# Reshaping a nanobody's interface with a bacterial PilZ domain protein

The nanobody covers a patch of β-strands and adjoining loops on a bacterial PilZ domain-containing protein. A tryptophan and a leucine give this surface a hydrophobic center, and several arginines line its rim.

Target sequence: MLAPNHAARAMNAERLSSSERTSRQAERSYVQIGVRVRRPGETWFNSRVMDLSLTGFRLQSFMKLTVGGDLWVMLPGFEGRRARVLWTRAHESGCAFERPLHPAILDHLVRLHGKRSA

Starting nanobody: EVQLVESGGGLVQPGGSLRLSCAASGRTSSIFLMAWYRQAPGKGRELVAGIQSEGGTFFADSVKGRFTISRDNAKNTLYLQMNSLRPEDTAVYYCAAILPRDGFPLGFNPSDYDYWGQGTLVTVSS

Predicted structure:
């Protein structure tokens, strides 16, 4: 018999520090957002964002990305914005925005696209 | 558990060089990504450079071309070679590491990192 949510309960019970709590809230919102991405000087390629935060996103894409490379991402309804590839694994990449999203943009996108299970 | 210990900080003239080391101990074979962060007085921690376990590296724009990062797996040590140092590079430099977990980190937020060293001070001044 497994005890569900034991780790989450322990963290709540220990009253996480303000920094740790902010960290966990900012780590991700699970989404499935169709986006367009491109490397500098290339054409846009359809892809999908699977996690989104103020500072970055997890990208599912068949485009070949290189760690350290620049990437432009066009979120639905917004202009393309620059990001940097921090890691890749198979067809997924972790990318950091050059400038964090405004919280209103994140809230908007999560409301429209954020109904996936983890 | 992983412990990270930085060394190599000091006072250096503008244009000079320093090499920082981060000795990792404990369950180091599980580390997915290691990075250097820095914190100047009155500012938050900012990413400097990182290295994925499979060898890929990334850099902040402000240090690109001046800093290099490498890892010696036999010594479990991460290095940051800092060349052409400028006064704005003055900061406490921290080594940080992420272990694999469900749901990889989304961005380069300092809160994504599981382990941190104590920091080493770099001062670039005449």
């Amino acid at each position: 018999m497994l005890a569900p949510n034991h780790a989450a309960r322990a963290m709540n019970a220990e009253r996480l520090s303000s920094s740790e709590r902010t960290s966990r809230q900012a780590e991700r919102s699970y989404v499935q957002i169709g986006v367009r991405v491109r490397r500098p000087g290339e054409t846009w390629f359809n892809s999908r964002v699977m996690d989104l935060s103020l500072t970055g996103f997890r990208l599912q894409s068949f485009m070949k990305l290189t760690v350290g490379g620049d990437l432009w991402v066009m979120l639905p309804g917004f202009e393309g914005r620059r990001a940097r590839v921090l890691w890749t694994r198979a067809h997924e990449s972790g990318c950091a925005f050059e400038r964090p999203l405004h919280p209103a943009i994140l809230d908007h996108l999560v409301r429209l696209h954020g109904k996936r299970s983890a | 558990e992983v412990q990270l210990v930085e060394s190599g900080g000091g006072l250096v003239q503008p244009g000079g060089s320093l090499r920082l080391s981060c000795a990792a101990s404990g369950r180091t074979s599980s580390i997915f990504l290691m990075a250097w962060y820095r914190q100047a007085p009155g500012k938050g921690r900012e990413l400097v450079a990182g290295i994925q376990s499979e060898g890929g590296t990334f850099f902040a724009d402000s240090v690109k071309g001046r800093f290099t990062i490498s890892r010696d797996n036999a010594k479990n040590t991460l290095y940051l070679q800092m060349n052409s140092l400028r006064p704005e590079d003055t900061a406490v430099y921290y080594c940080a590491a992420i272990l694999p977990r469900d749901g990889f980190p989304l961005g380069f937020n300092p809160s994504d990192y599981d382990y941190w060293g104590q920091g080493t001070l770099v001062t670039v001044s005449s």

Numbering is sequential along each chain and follows no antibody scheme. All structures and outcomes are computed rather than measured, with changes in binding read from how a structure prediction model rates each variant's interface.

At the start, nanobody F32, Q52 and F104 gather around target W87, while nanobody F58 and F108 cover target L86. Each design is made from the best so far, called the parent, and compared with it. Replacements are always in the nanobody.

## P105I

P105, in CDR3, hydrogen bonds through its backbone to target W87. With isoleucine here, predicted affinity is essentially unchanged, and the parent stays. The nanobody shifts and I105 rests against W87, so hydrophobic contact may roughly offset the lost bond.

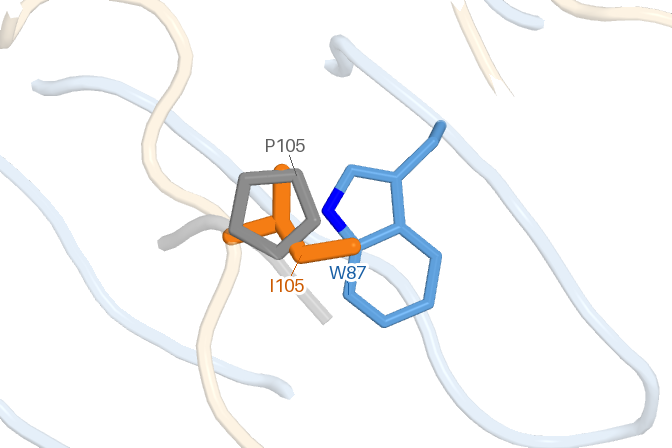
P105I beside target W87, with the old side chain gray, the new one orange and target residues blue. Here and below, any dashes link polar atoms that lie close in one sampled model; the description keeps to bonds found in a majority of the models.

## F32L, P105A and L106I

F32 in CDR1 and P105 both contact target W87. L106 lies against target R28, D51, G56 and R58, and pairs its backbone with that of target F57. The design ranks worse and is dropped. It has no reliable placement on the target, so lost aromatic packing is only one possible cause.

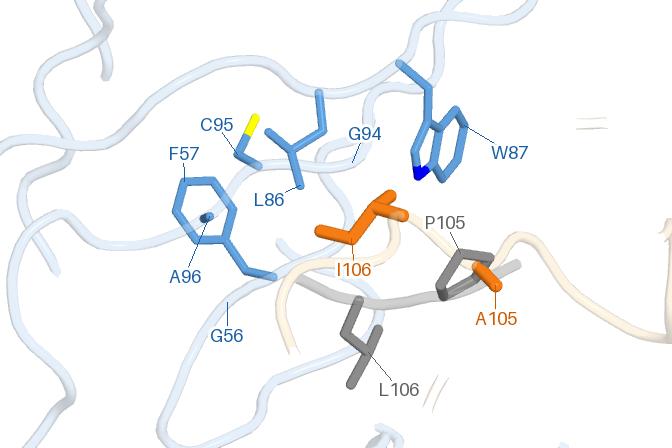
L106I and P105A, overlaid on the parent's pose near target G56, F57, L86 and W87.

## G103W, P105M and L106W

These three positions make backbone hydrogen bonds to target R28, W87 and F57, respectively. Predicted affinity is far lower, and the parent is kept. No dependable binding mode emerges, perhaps because the loop cannot accommodate so much added bulk at once.

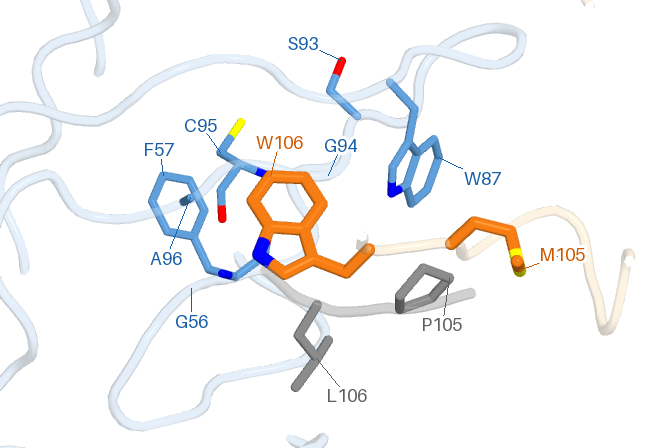
L106W and P105M, overlaid on the parent's pose near target G56, F57 and W87.

## T57L, F104W and G107N

F104 leans on target W87 and R89. T57 in CDR2 only grazes target V67 and G68, as G107 does target T55, G56, L86, C95 and A96. The combination is inferior by the score and is set aside. All three residues grow, which suggests crowding, but the modelled arrangement is too uncertain to locate it.

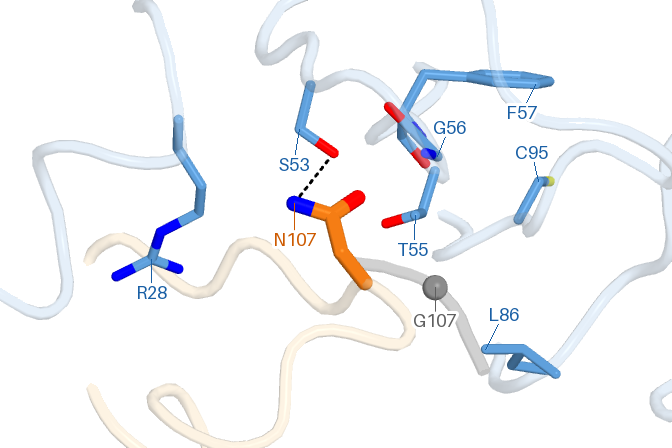
G107N among target residues including T55, G56, L86 and C95.

## G107M

Here G107, with its faint contacts around target G56 and C95, changes alone. Methionine is predicted to destabilize the complex, so glycine stays. The new contacts are uncertain. Both designs with a side chain here fare worse, suggesting that the position needs glycine's small size or backbone freedom.

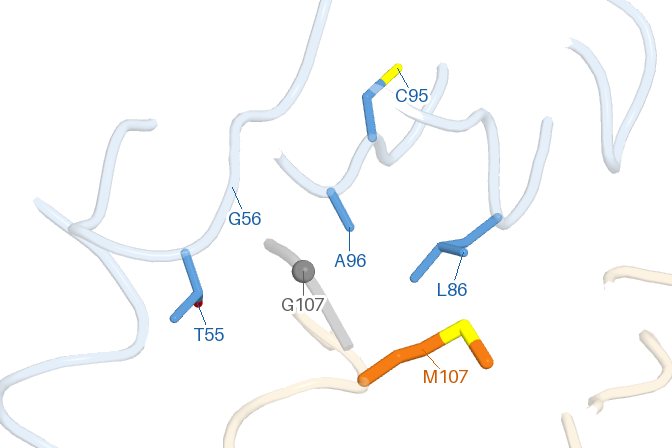
G107M, overlaid on the parent's pose beside target T55, G56, L86, C95 and A96.

## Q52M and P105F

Q52 in CDR2 lies against target W87 and hydrogen bonds to the backbone of target T88, while P105 bonds to W87. This pair ranks far worse and is not kept. The model cannot place it with confidence. Methionine lacks glutamine's hydrogen-bonding amide, and phenylalanine swaps proline's rigidity for bulk; either could matter.

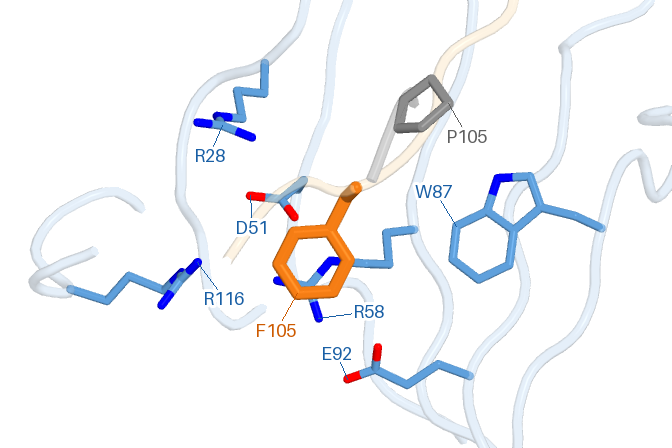
P105F, overlaid on the parent's pose near target R28, D51, R58 and W87.

## F104P and F108G

F104 covers target W87 and R89, and F108 covers target L86 and A96. Predicted affinity is higher, making this design the parent.

In a shifted pose, P104 meets target R58, G108 keeps only glancing contacts, and L106 leaves target D51. These contacts do not explain the gain. Proline may steady the loop, or shedding two large rings may let it settle differently.

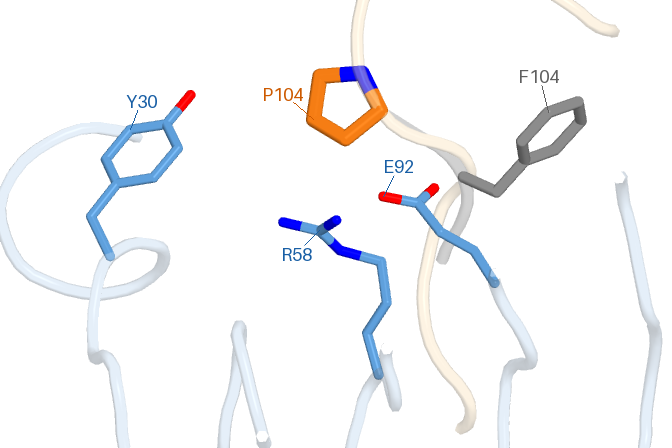
F104P near target Y30, R58 and E92, with the previous nanobody overlaid on the new pose.

## G103E

In this parent, G103 just brushes target R89. Glutamate is predicted to stabilize the complex and is carried forward.

E103 lies against target R28 and Y30, forming a salt bridge with the first and a hydrogen bond with the second. Its negative charge probably suits the arginine-rich rim. The pose also moves, returning L106 to target D51 and letting the G108 backbone bond to target T55.

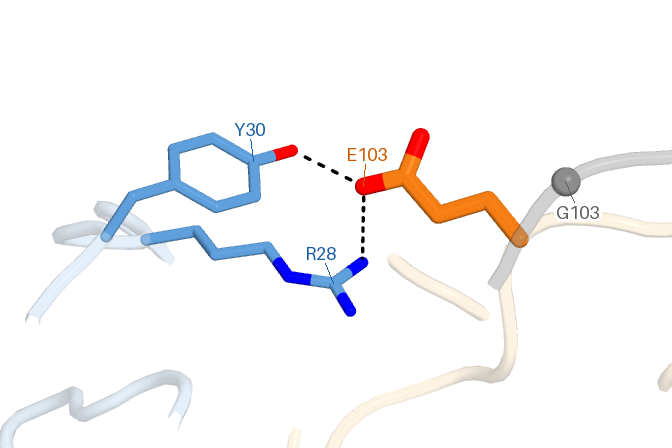
G103E beside target R28 and Y30, with the previous nanobody overlaid on the new pose.

## G56I

The nanobody's own G56, in CDR2, makes marginal contact with target V67. By the score, isoleucine is far inferior, and glycine remains. There is no trustworthy pose to inspect, but a β-branched residue may be unable to adopt the turn that glycine allows.

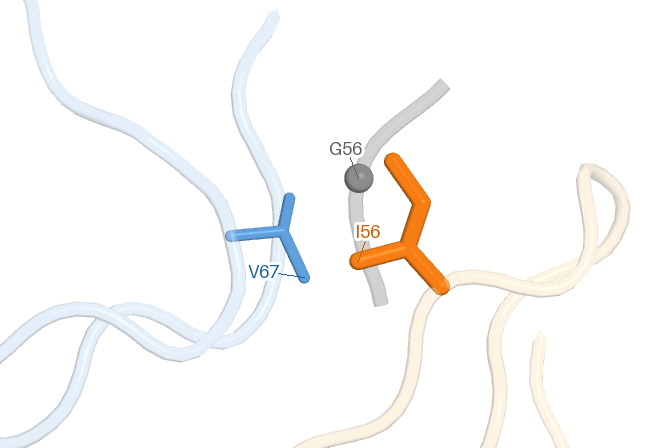
Nanobody replacement G56I beside target V67.

## F59Y, L106T and G108P

F59 in CDR2 and G108 make backbone hydrogen bonds to target R84 and T55, respectively. L106 sits against target R28, D51 and F57. The design ranks far worse, leaving the parent in place. Its position on the target is unresolved, and this comparison alone cannot single out a cause.

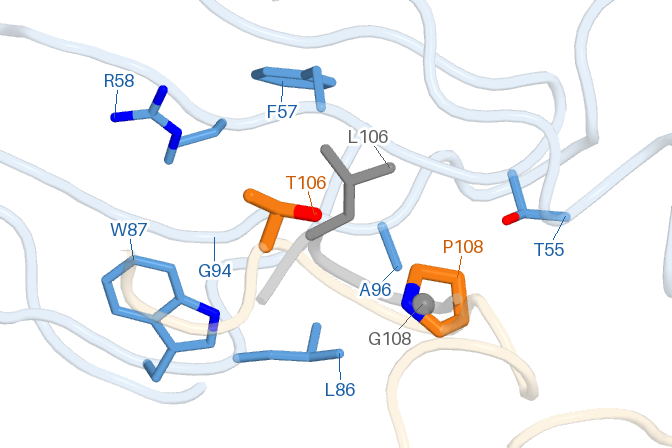
L106T and G108P, overlaid on the parent's pose near target T55, F57, L86 and W87.

## D112P

D112, late in CDR3, scarcely reaches target R28. Proline gives a much lower predicted affinity and is discarded. No clear pose results. Proline restricts the backbone and removes its amide hydrogen, so it may distort the loop from a position that hardly meets the target.

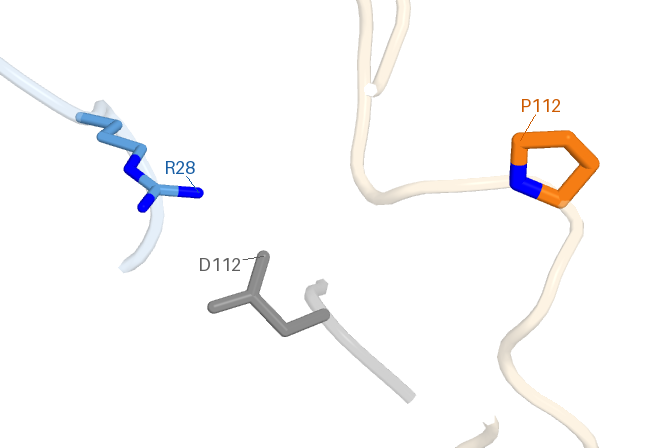
D112P, overlaid on the parent's pose beside target R28.

## F59Y, L106H and G108P

Again, F59 bonds to target R84, G108 bonds to target T55, and L106 contacts target R28, D51 and F57. This combination ranks better and becomes the parent.

With the nanobody repositioned, H106 nestles among target R28, L52, S53 and G56 through R58. It hydrogen bonds to target D51 and S53 and the backbone of target G56 and F57, while its own backbone bonds to target W87. P108 covers target T55, L86 and A96, and Y59 keeps the R84 bond. The E103 salt bridge moves from target R28 to R58, and P104 moves onto target R89.

Only position 106 separates this design from the threonine version, so histidine accounts for the difference between them. In this setting, its ring probably both fills the site and satisfies the polar groups there.

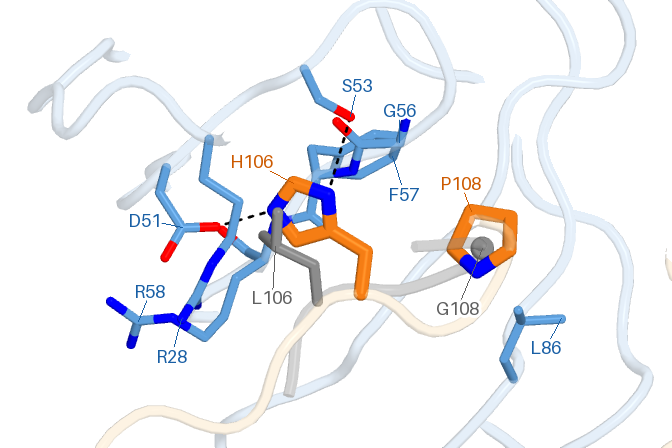
L106H and G108P among target residues including D51, S53, F57 and L86.

## E103R, P105L and N109G

E103 pairs with target R58 and bonds through its backbone to target R28. P105 bonds to target W87, and N109 touches target A26 and hydrogen bonds to target T55. The replacements are predicted to destabilize the complex severely, and none is kept.

In the altered pose, R103 finds no stable partner and G109 makes little contact. L105 meets target W87, R89 and R58, but nanobody R101, D102 and P104 all lose target R89. Repulsion between R103 and the target's arginines is plausible, though not isolated here.

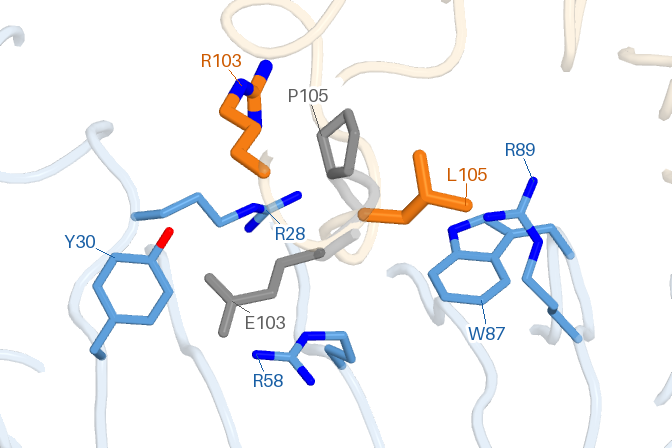
P105L and E103R near target R28, Y30, R58, W87 and R89.

## H106T, P108S and N109Y

H106 holds the polar network around target D51 and S53, P108 covers target T55, L86 and A96, and N109 contacts target A26 and T55. The design is superior by the score and takes over as parent.

The pose shifts again. T106 fits against target G56, F57 and G94, retaining the backbone bond to target W87. S108 hydrogen bonds to target T55, Y109 lies along a target helix at S23, Q25 and A26, and framework D61 gains a salt bridge with target R82. These gains may together outweigh the lost histidine network. Threonine at 106 also appears in a far worse design, so its value seems to depend on its neighbors.

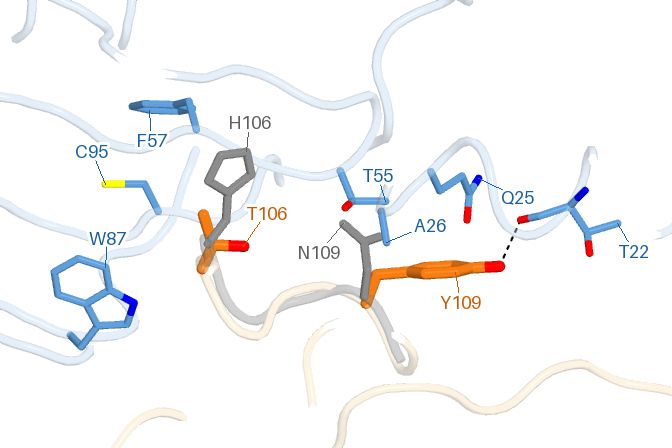
H106T and N109Y near target residues including Q25, A26, F57 and W87.

## T57A

Nanobody T57 skims target V67 and G68. Alanine ranks about level with it, so the parent stands. A57 makes the same light contacts, suggesting that the threonine side chain contributes little.

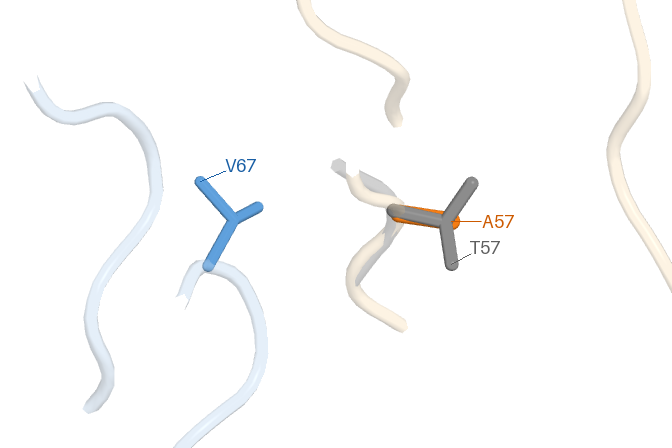
T57A beside target V67, with the parent overlaid on the new pose.

## S111V

S111 in CDR3 lies at the fringe of the interface, just reaching target A26. Predicted affinity is far lower with valine, and serine is retained. The variant has no well-defined placement, and the parent's slight contact does not explain the loss. A small polar residue may help maintain the loop's shape.

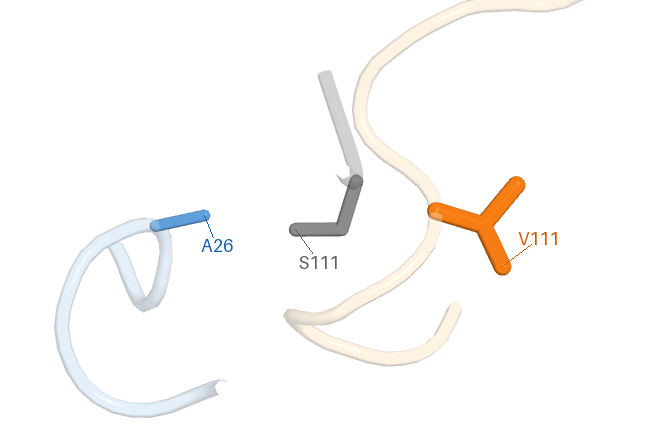
S111V, overlaid on the parent's pose beside target A26.

## What the predictions favor on this target

The best design is the one produced by H106T, P108S and N109Y. Relative to the start it carries F59Y, G103E, F104P, L106T, F108S and N109Y. It ranks far better than the start, and its interface is predicted with confidence.

Final nanobody: EVQLVESGGGLVQPGGSLRLSCAASGRTSSIFLMAWYRQAPGKGRELVAGIQSEGGTFYADSVKGRFTISRDNAKNTLYLQMNSLRPEDTAVYYCAAILPRDEPPTGSYPSDYDYWGQGTLVTVSS

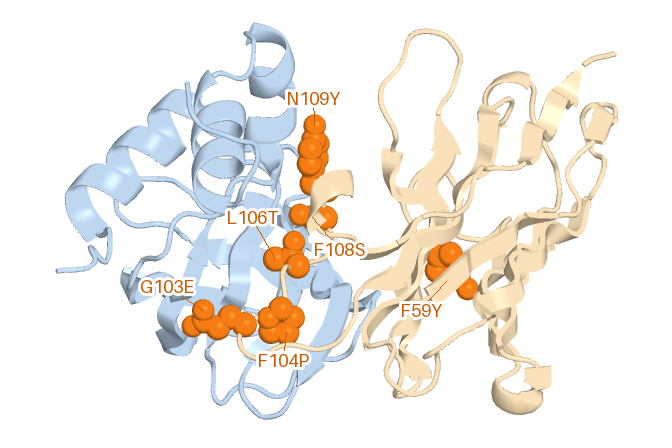
The whole final complex, with the target pale blue, the nanobody pale orange and side chains that differ from the start as orange spheres.

The predictions favor enclosing the target's hydrophobic center. Nanobody F32, Q52 and P104 surround target W87, the backbones of P105 and T106 bond to it, and nanobody F58 covers target L86. At the rim they favor acidic side chains, with E103 facing target R58 and D61 facing target R82 and R84. Backbone bonds from nanobody Y59, R101 and D102 also engage the rim's arginines.

Nanobody positions 106, 108 and 109 are best chosen together. Histidine suits 106 alongside P108 and N109, but the preferred set is a compact threonine at 106, a small hydrogen-bonding serine at 108, and a tyrosine at 109 that reaches the target's helix.

The predictions disfavor bulky replacements for nanobody G56 and G107, valine at 111 and proline at 112, even though these positions make little contact. On weaker evidence, drawn from combined replacements, they also argue against a positive charge at 103 and against loading the tip of CDR3 with large side chains.